# Mutating a nanobody against a bacterial response regulator

The surface this nanobody covers lies toward the N-terminal end of its target, a response regulator from Alphaproteobacteria. It takes in β-strands, parts of the adjoining helices and several loops, and it mixes nonpolar side chains with acidic ones and exposed backbone.

Target sequence: MARELEIAVIDDDESFRVALVESLQSLGYQAVGFSSAEEYIESPQSRLFDCLVSDIHMPGVTGWDLITHMAGEGEGVPIILITGRSDRSFEAKANAAGAVSLLRKPFEINELVRHIETAVQE

Starting nanobody: EVQLVESGGGLVQPGGSLTLSCAASGSSVSLITMAWYRQAPGKKRELVAGINRSGRTYYMDSVKGRFTISRDNAKNSVYLQMNSLRAEDTAVYYCTAFLLLPGETKMDEYWGQGTLVTVSS

Modelled complex:
């Protein structure tokens, strides 16, 4: 059941994005990559993913802006934020913005999987 | 090659009901997301309802409570039950399906030919 989940990975860093998508796919997830938040928002599937994994620091629409956009639509697609920076305020900001969790790069794939599985449970 | 065949369109009075069906045939790749779009004359195509492989659904606001999307994964089919139809629901309805091919990080998108729904008194 959990391995039928559709996961969007949003990150402008192609090497990281492709590697993460491939790692999730090897574990049985239906993972799809987006190179920007704009590409995700414009996608016809954007409301139909089970979980989003988004980098915070992207050109144009940031991960922060993406959370605001998704909250405005009223749909409860859980969002996990990821960041390469160690700013202690980001965890509080992520929770306040409505993200399910925040992970810092580098992380183990099993850590992300635990966050995904927790986020999609009802 | 995946082919999508819609059926169930027709002429119906306001307040009536229709069930649209869409069957996917062709290669044995797994479909992950299936959806219905519609396009009325002079308007942009819009997403009406969708359902992913795990059962998560989406409905546009104007159809919530009136339309129900469902799928049968064994038959690679999606259905749209349309109740309490209104004149503004008149449009060509398109079935869409998305699939992820092995080794790809992007979904491929497939569309049916469309089925006309006319709601007229």
């Amino acid at each position: 059941m959990a391995r039928e989940l559709e996961i969007a990975v949003i990150d402008d860093d192609e090497s990281f994005r492709v590697a993460l998508v491939e790692s999730l796919q090897s574990l049985g997830y239906q993972a799809v990559g987006f190179s920007s938040a704009e590409e995700y928002i414009e996608s016809p599937q954007s409301r139909l993913f089970d979980c989003l994994v988004s980098d915070i620091h992207m050109p144009g629409v940031t991960g922060w802006d993406l959370i605001t956009h998704m909250a405005g639509e009223g749909e409860g697609v859980p969002i996990i934020l990821i960041t390469g920076r160690s700013d202690r305020s980001f965890e509080a900001k992520a929770n306040a913005a409505g993200a399910v969790s925040l992970l810092r790069k580098p992380f183990e794939i099993n850590e992300l999987v635990r966050h995904i599985e927790t986020a999609v449970q009802e | 090659e995946v082919q999508l065949v819609e059926s169930g369109g027709g002429l119906v009075q306001p307040g009536g009901s229709l069930t649209l069906s869409c069957a996917a045939s062709g290669s044995s790749v797994s479909l992950i997301t299936m959806a219905w779009y519609r396009q009325a004359p002079g308007k942009k195509r819009e997403l009406v309802a969708g359902i992913n492989r795990s059962g998560r659904t989406y409905y546009m606001d104007s159809v919530k409570g009136r339309f129900t999307i469902s799928r049968d994964n064994a038959k690679n089919s999606v259905y749209l039950q349309m109740n309490s139809l209104r004149a503004e629901d008149t449009a060509v309805y398109y079935c869409t399906a998305f699939l992820l091919l092995p080794g790809e990080t992007k979904m491929d998108e497939y569309w049916g030919q469309g089925t006309l729904v006319t709601v007229s008194s």

All structures and binding effects here are model predictions, and experiments might show otherwise. Residues are numbered sequentially along each chain, not by an antibody scheme.

At the start, the binder's CDR1 and CDR2 loops hydrogen-bond to target E6 and D50 and rest against target L48. CDR3 covers target V32, P44 and Q45 and pairs with the backbone of target G33. Each mutant is made from, and compared with, the working design, meaning the best one so far.

## 1. M107A

With M107A, predicted binding improves greatly. The CDR3 methionine lies against target V32, Q45 and F49, whereas alanine only grazes V32 and Q45. Meanwhile CDR2 gains contacts: binder N52 and R56 meet target L48, and binder S54 meets target L5. A plausible reading is that the long methionine props the surfaces apart and trimming it lets the nanobody settle. This mutant becomes the working design.

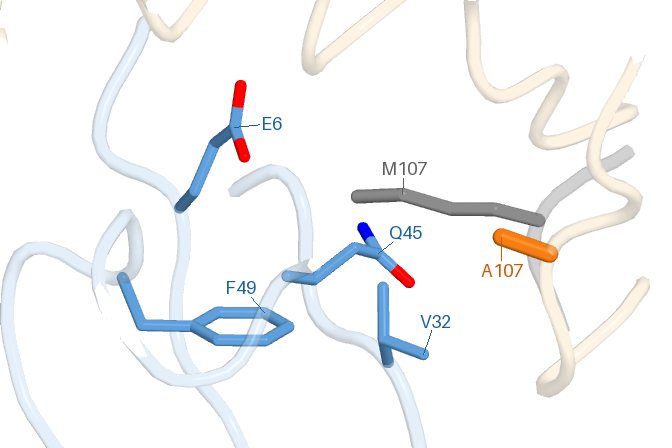
M107A is shown with the old side chain in gray, the new one in orange, and target E6, V32, Q45 and F49 in blue. Throughout, dashed lines are the polar contacts of just the one model drawn; the text goes by what most predictions agree on, which may be fewer bonds.

## 2. T57L

What T57L produces is tighter predicted binding. This CDR2 position is peripheral: threonine brushes target L48, and leucine brushes target E75. Elsewhere, binder Y37 gains a hydrogen bond to the backbone of target P44, and binder L47 and R53 settle against target R47 and E6, respectively. Binder I32 leaves target E6 and Q30, and binder N52 loses its packing against target L48. The benefit may therefore come from a shift in how the nanobody sits. The working design now carries M107A+T57L.

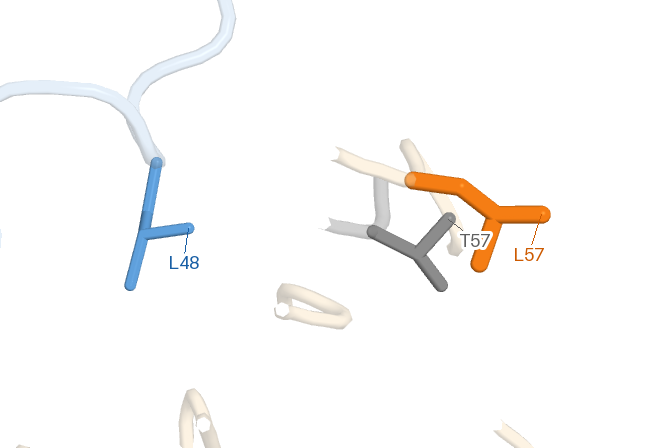
T57L is shown beside target L48.

## 3. F98Y

The prediction for F98Y is that binding goes down. In this CDR3 position, either ring lies against target P44, Q45 and L48, so the contacts do not explain the loss. Possibly the added hydroxyl is partly buried without a partner to replace the water it gives up. F98 stays.

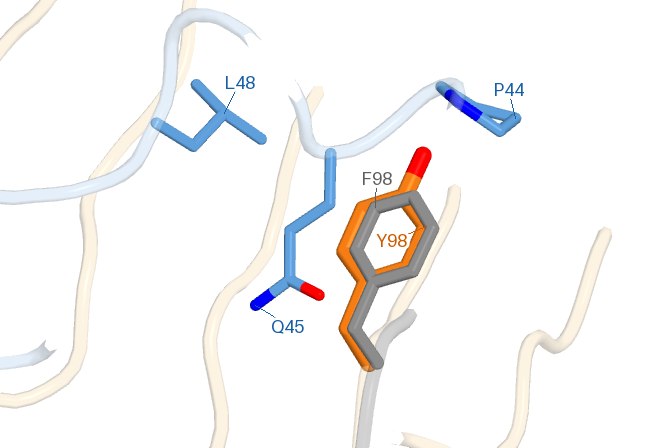
F98Y is shown with target P44, Q45 and L48.

## 4. L57K

In the case of L57K, modelled binding suffers. Leucine lightly touches target E75, but lysine, despite its complementary charge, finds no lasting contact. Binder I32 regains target E6 and Q30, while binder R53, R56 and Y58 lose interactions with target Q30, G76 and G74, respectively. Binder K106 also comes near the like-charged target R17. These indirect changes may account for the loss, and L57 is kept.

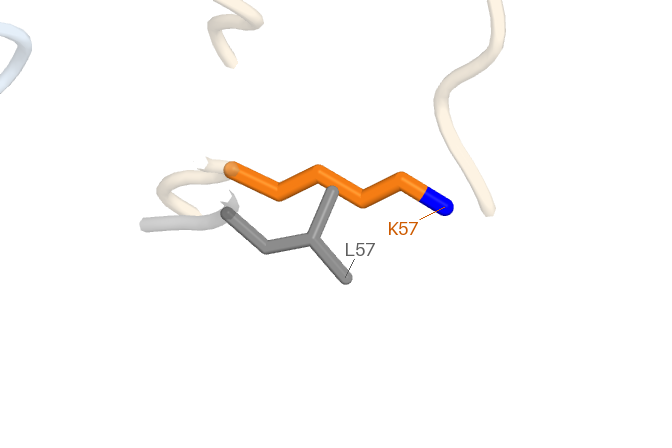
L57K is shown with no target residue near enough to draw.

## 5. F98H

F98H yields weaker predicted binding. Histidine still meets target P44 and Q45 but loses phenylalanine's contact with target L48. Its smaller, more polar ring probably covers this largely nonpolar patch less well. The working design is unchanged.

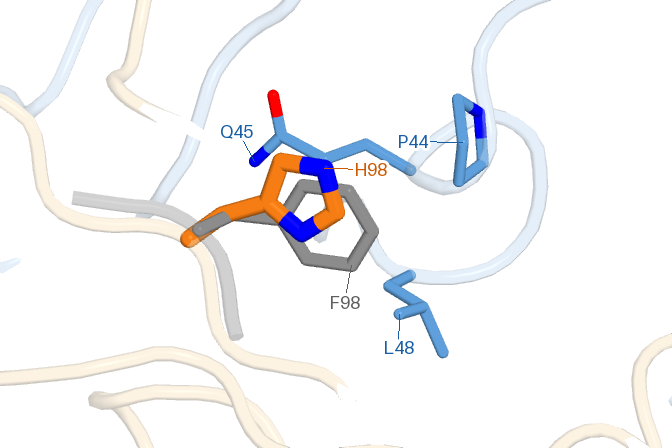
F98H is shown against target P44, Q45 and L48.

## 6. R56H

For R56H, the computed result is essentially flat. The CDR2 arginine lies against target D50 and hydrogen-bonds to the backbone of target G76, while histidine only skims target F49 and D50. Arginine's contacts seem to add little net benefit, perhaps because holding a flexible, well-hydrated side chain in place has its own cost. R56 remains.

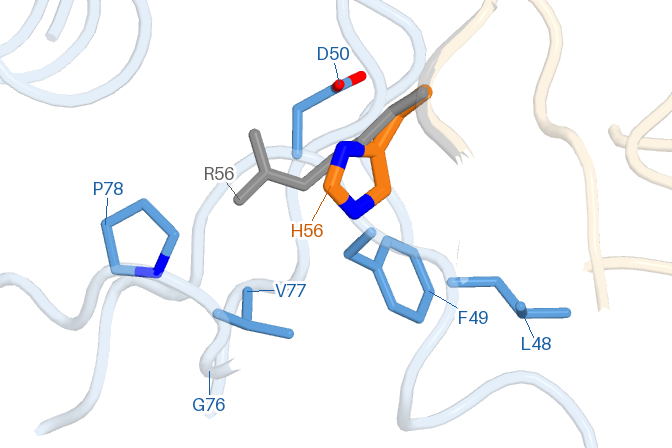
R56H is shown among target L48, F49, D50, G76, V77 and P78.

## 7. K106R

As for K106R, predicted binding is largely unaffected. The CDR3 lysine forms a salt bridge with target E39 and a hydrogen bond to the backbone of target G33. Arginine keeps only the salt bridge, which suggests that either positive side chain serves here. The mutation is not carried forward.

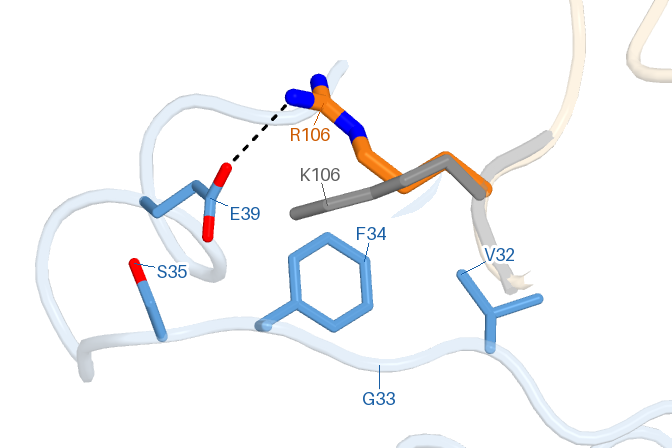
K106R is shown with target V32, G33, F34, S35 and E39.

## 8. L101G

What L101G gives in the model is practically unaltered binding. Neither leucine nor glycine makes a persistent contact with the target from this CDR3 position, which probably explains the tolerance. The working design keeps L101.

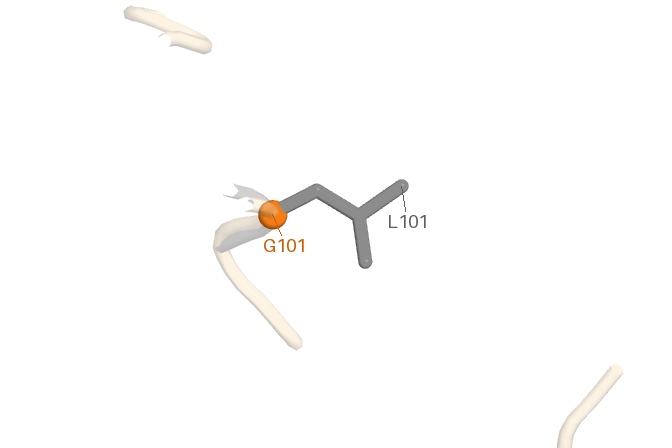
L101G is shown without target residues, none being close enough.

## 9. R53S

The call for R53S is that predicted binding stays about level. The CDR2 arginine forms a salt bridge with target E4 and both packs against and hydrogen-bonds to target Q30. Serine gives these up but keeps the packing and main-chain hydrogen bond with target E6, adding hydrogen bonds to E6 and the backbone of E4.

Elsewhere, binder I32 regains target E6 and Q30, and binder S54 pairs with the backbone of target E4, while binder R56, Y58 and D61 lose interactions with the target's E73–G76 loop. Gains and losses appear to cancel, and R53 is retained.

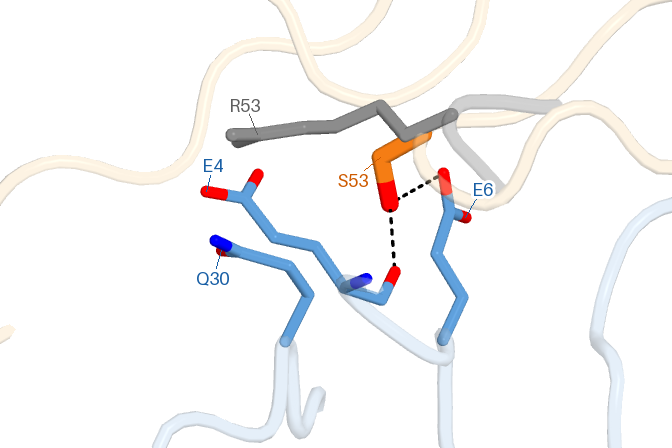
R53S is shown with target E4, E6 and Q30.

## 10. A35L

With A35L, predicted binding suffers badly. The CDR1 alanine scarcely reaches target L48, whereas leucine presses against both P44 and L48. However, binder Y37 loses its hydrogen bond to target P44, binder L47 leaves target R47, and binder R56 trades packing on target D50 for L48. The extra bulk probably acts as a wedge that displaces neighbouring contacts. A35 stays.

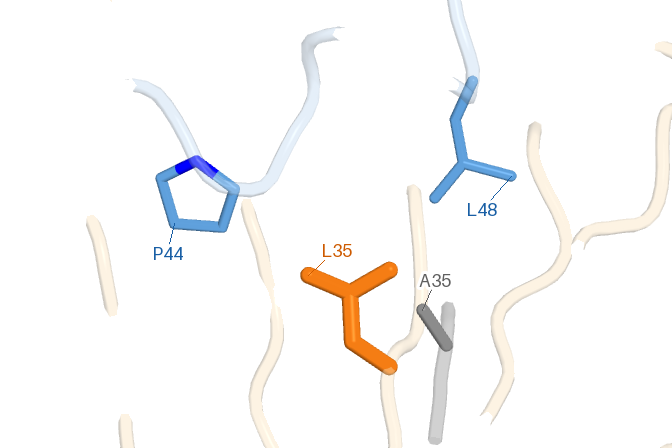
A35L is shown beside target P44 and L48.

## 11. R53G

R53G leaves computed binding much as it was. Glycine loses all of arginine's side-chain contacts with target E4, E6 and Q30 but preserves the main-chain hydrogen bond to E6. As with serine, binder I32 returns to target E6 and Q30, and contacts with the target's E73–G76 loop are lost. Binder K106 also approaches target R17. Together, the serine and glycine mutants suggest that this side chain is dispensable, perhaps because I32 compensates. The mutation is not adopted.

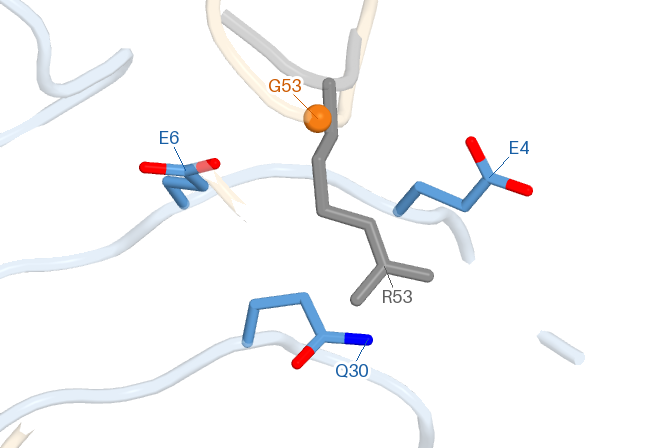
R53G is shown next to target E4, E6 and Q30.

## 12. E109W

For E109W, the prediction is a drop in binding. Glutamate and tryptophan both rest on target P44, so the large ring finds no new partner, and binder K106 loses its hydrogen bond to target G33. K106R loses that bond without evident cost, so it is unlikely to be the whole explanation. Tryptophan may disturb the shape of CDR3, and E109 is kept.

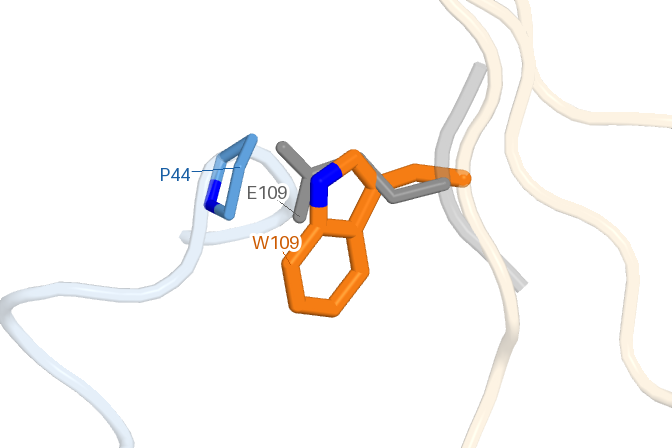
E109W is shown with target P44.

## 13. F98L

In the case of F98L, modelled binding weakens sharply. Leucine keeps target P44 and Q45 but loses L48, and the bond from binder K106 to target G33 also disappears. Set beside tyrosine and histidine, this result suggests that the site prefers a side chain that is at once large, flat and nonpolar. F98 remains.

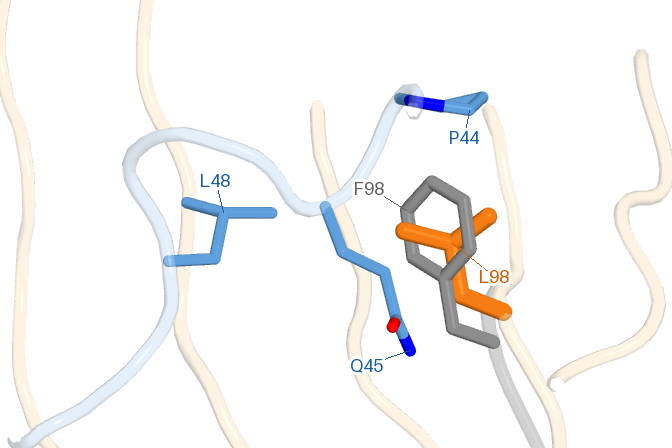
F98L is shown beside target P44, Q45 and L48.

## 14. E104A

What E104A produces is little change in predicted binding. This CDR3 residue hydrogen-bonds to target Q25 through its main chain, and alanine does the same, so the carboxylate appears unnecessary. The working design keeps E104.

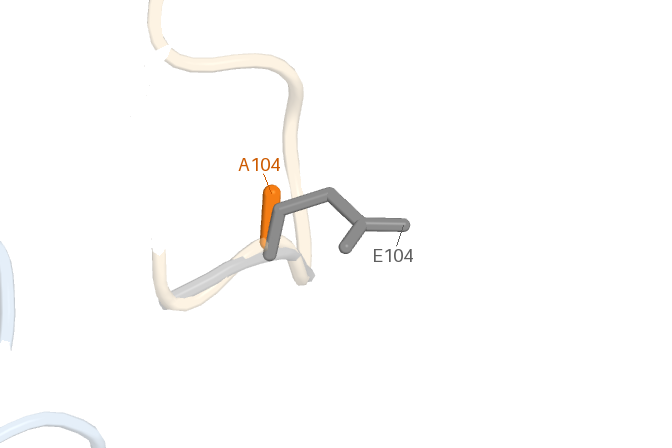
E104A is shown with no target residue within drawing range.

## 15. G50F

The call for G50F is a steep fall in predicted binding. The CDR2 glycine just touches target L48. With phenylalanine, the nanobody cannot be placed reliably on the target, so there are no new contacts to interpret. A likely cause is that the ring has no room where glycine sits. G50 is retained.

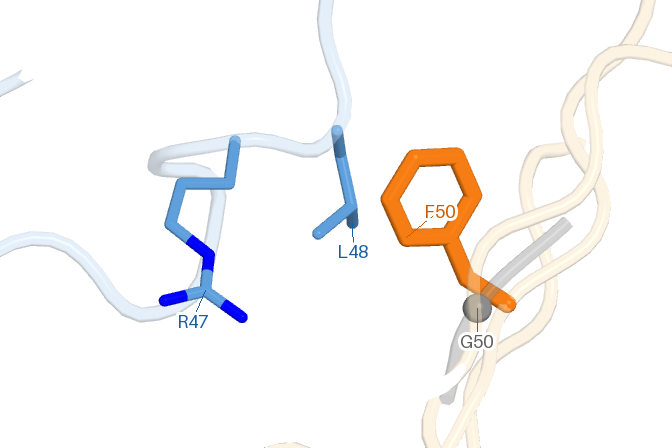
G50F is shown with target R47 and L48.

## The final design

The best design overall is M107A+T57L. It is predicted to bind far better than the starting nanobody, and its interface is modelled with confidence.

Final sequence: EVQLVESGGGLVQPGGSLTLSCAASGSSVSLITMAWYRQAPGKKRELVAGINRSGRLYYMDSVKGRFTISRDNAKNSVYLQMNSLRAEDTAVYYCTAFLLLPGETKADEYWGQGTLVTVSS

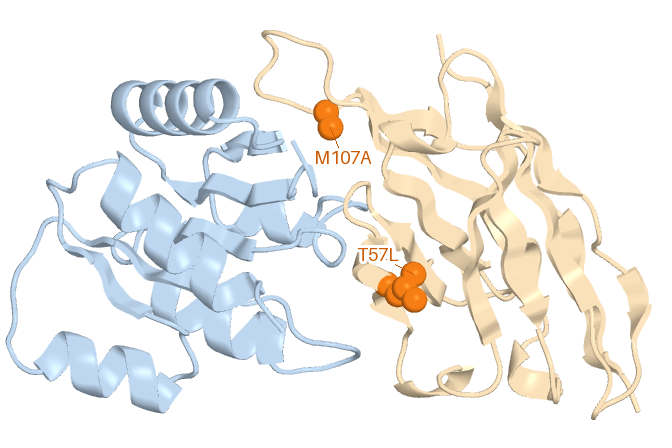
The whole final complex is shown with the target in pale blue, the binder in pale orange and the side chains changed by M107A+T57L as orange spheres.

## What this target wants from a binder

The predictions favor a close fit around target P44, Q45 and L48. On the binder, that means phenylalanine at 98 and small residues at 35, 50 and 107, with framework Y37 and L47 making supporting contacts. Leucine is preferred to threonine or lysine at 57, apparently for indirect reasons.

Polar contacts surround this core. Binder T33 and the main chain at 53 bond to target E6, binder N52 and S54 bond to target D50, and binder T105 pairs with target G33, although no mutant tests these bonds directly. Either lysine or arginine at binder 106 can meet target E39. Binder positions 53, 56, 101 and 104 tolerate the replacements tried.

The predictions argue against adding bulk at binder 35, 50 or 107, placing tryptophan at 109, or giving 98 a smaller or more polar side chain. On this surface, they favor side chains that leave room for the rest of the nanobody to fit, even when a larger one would touch more of the target.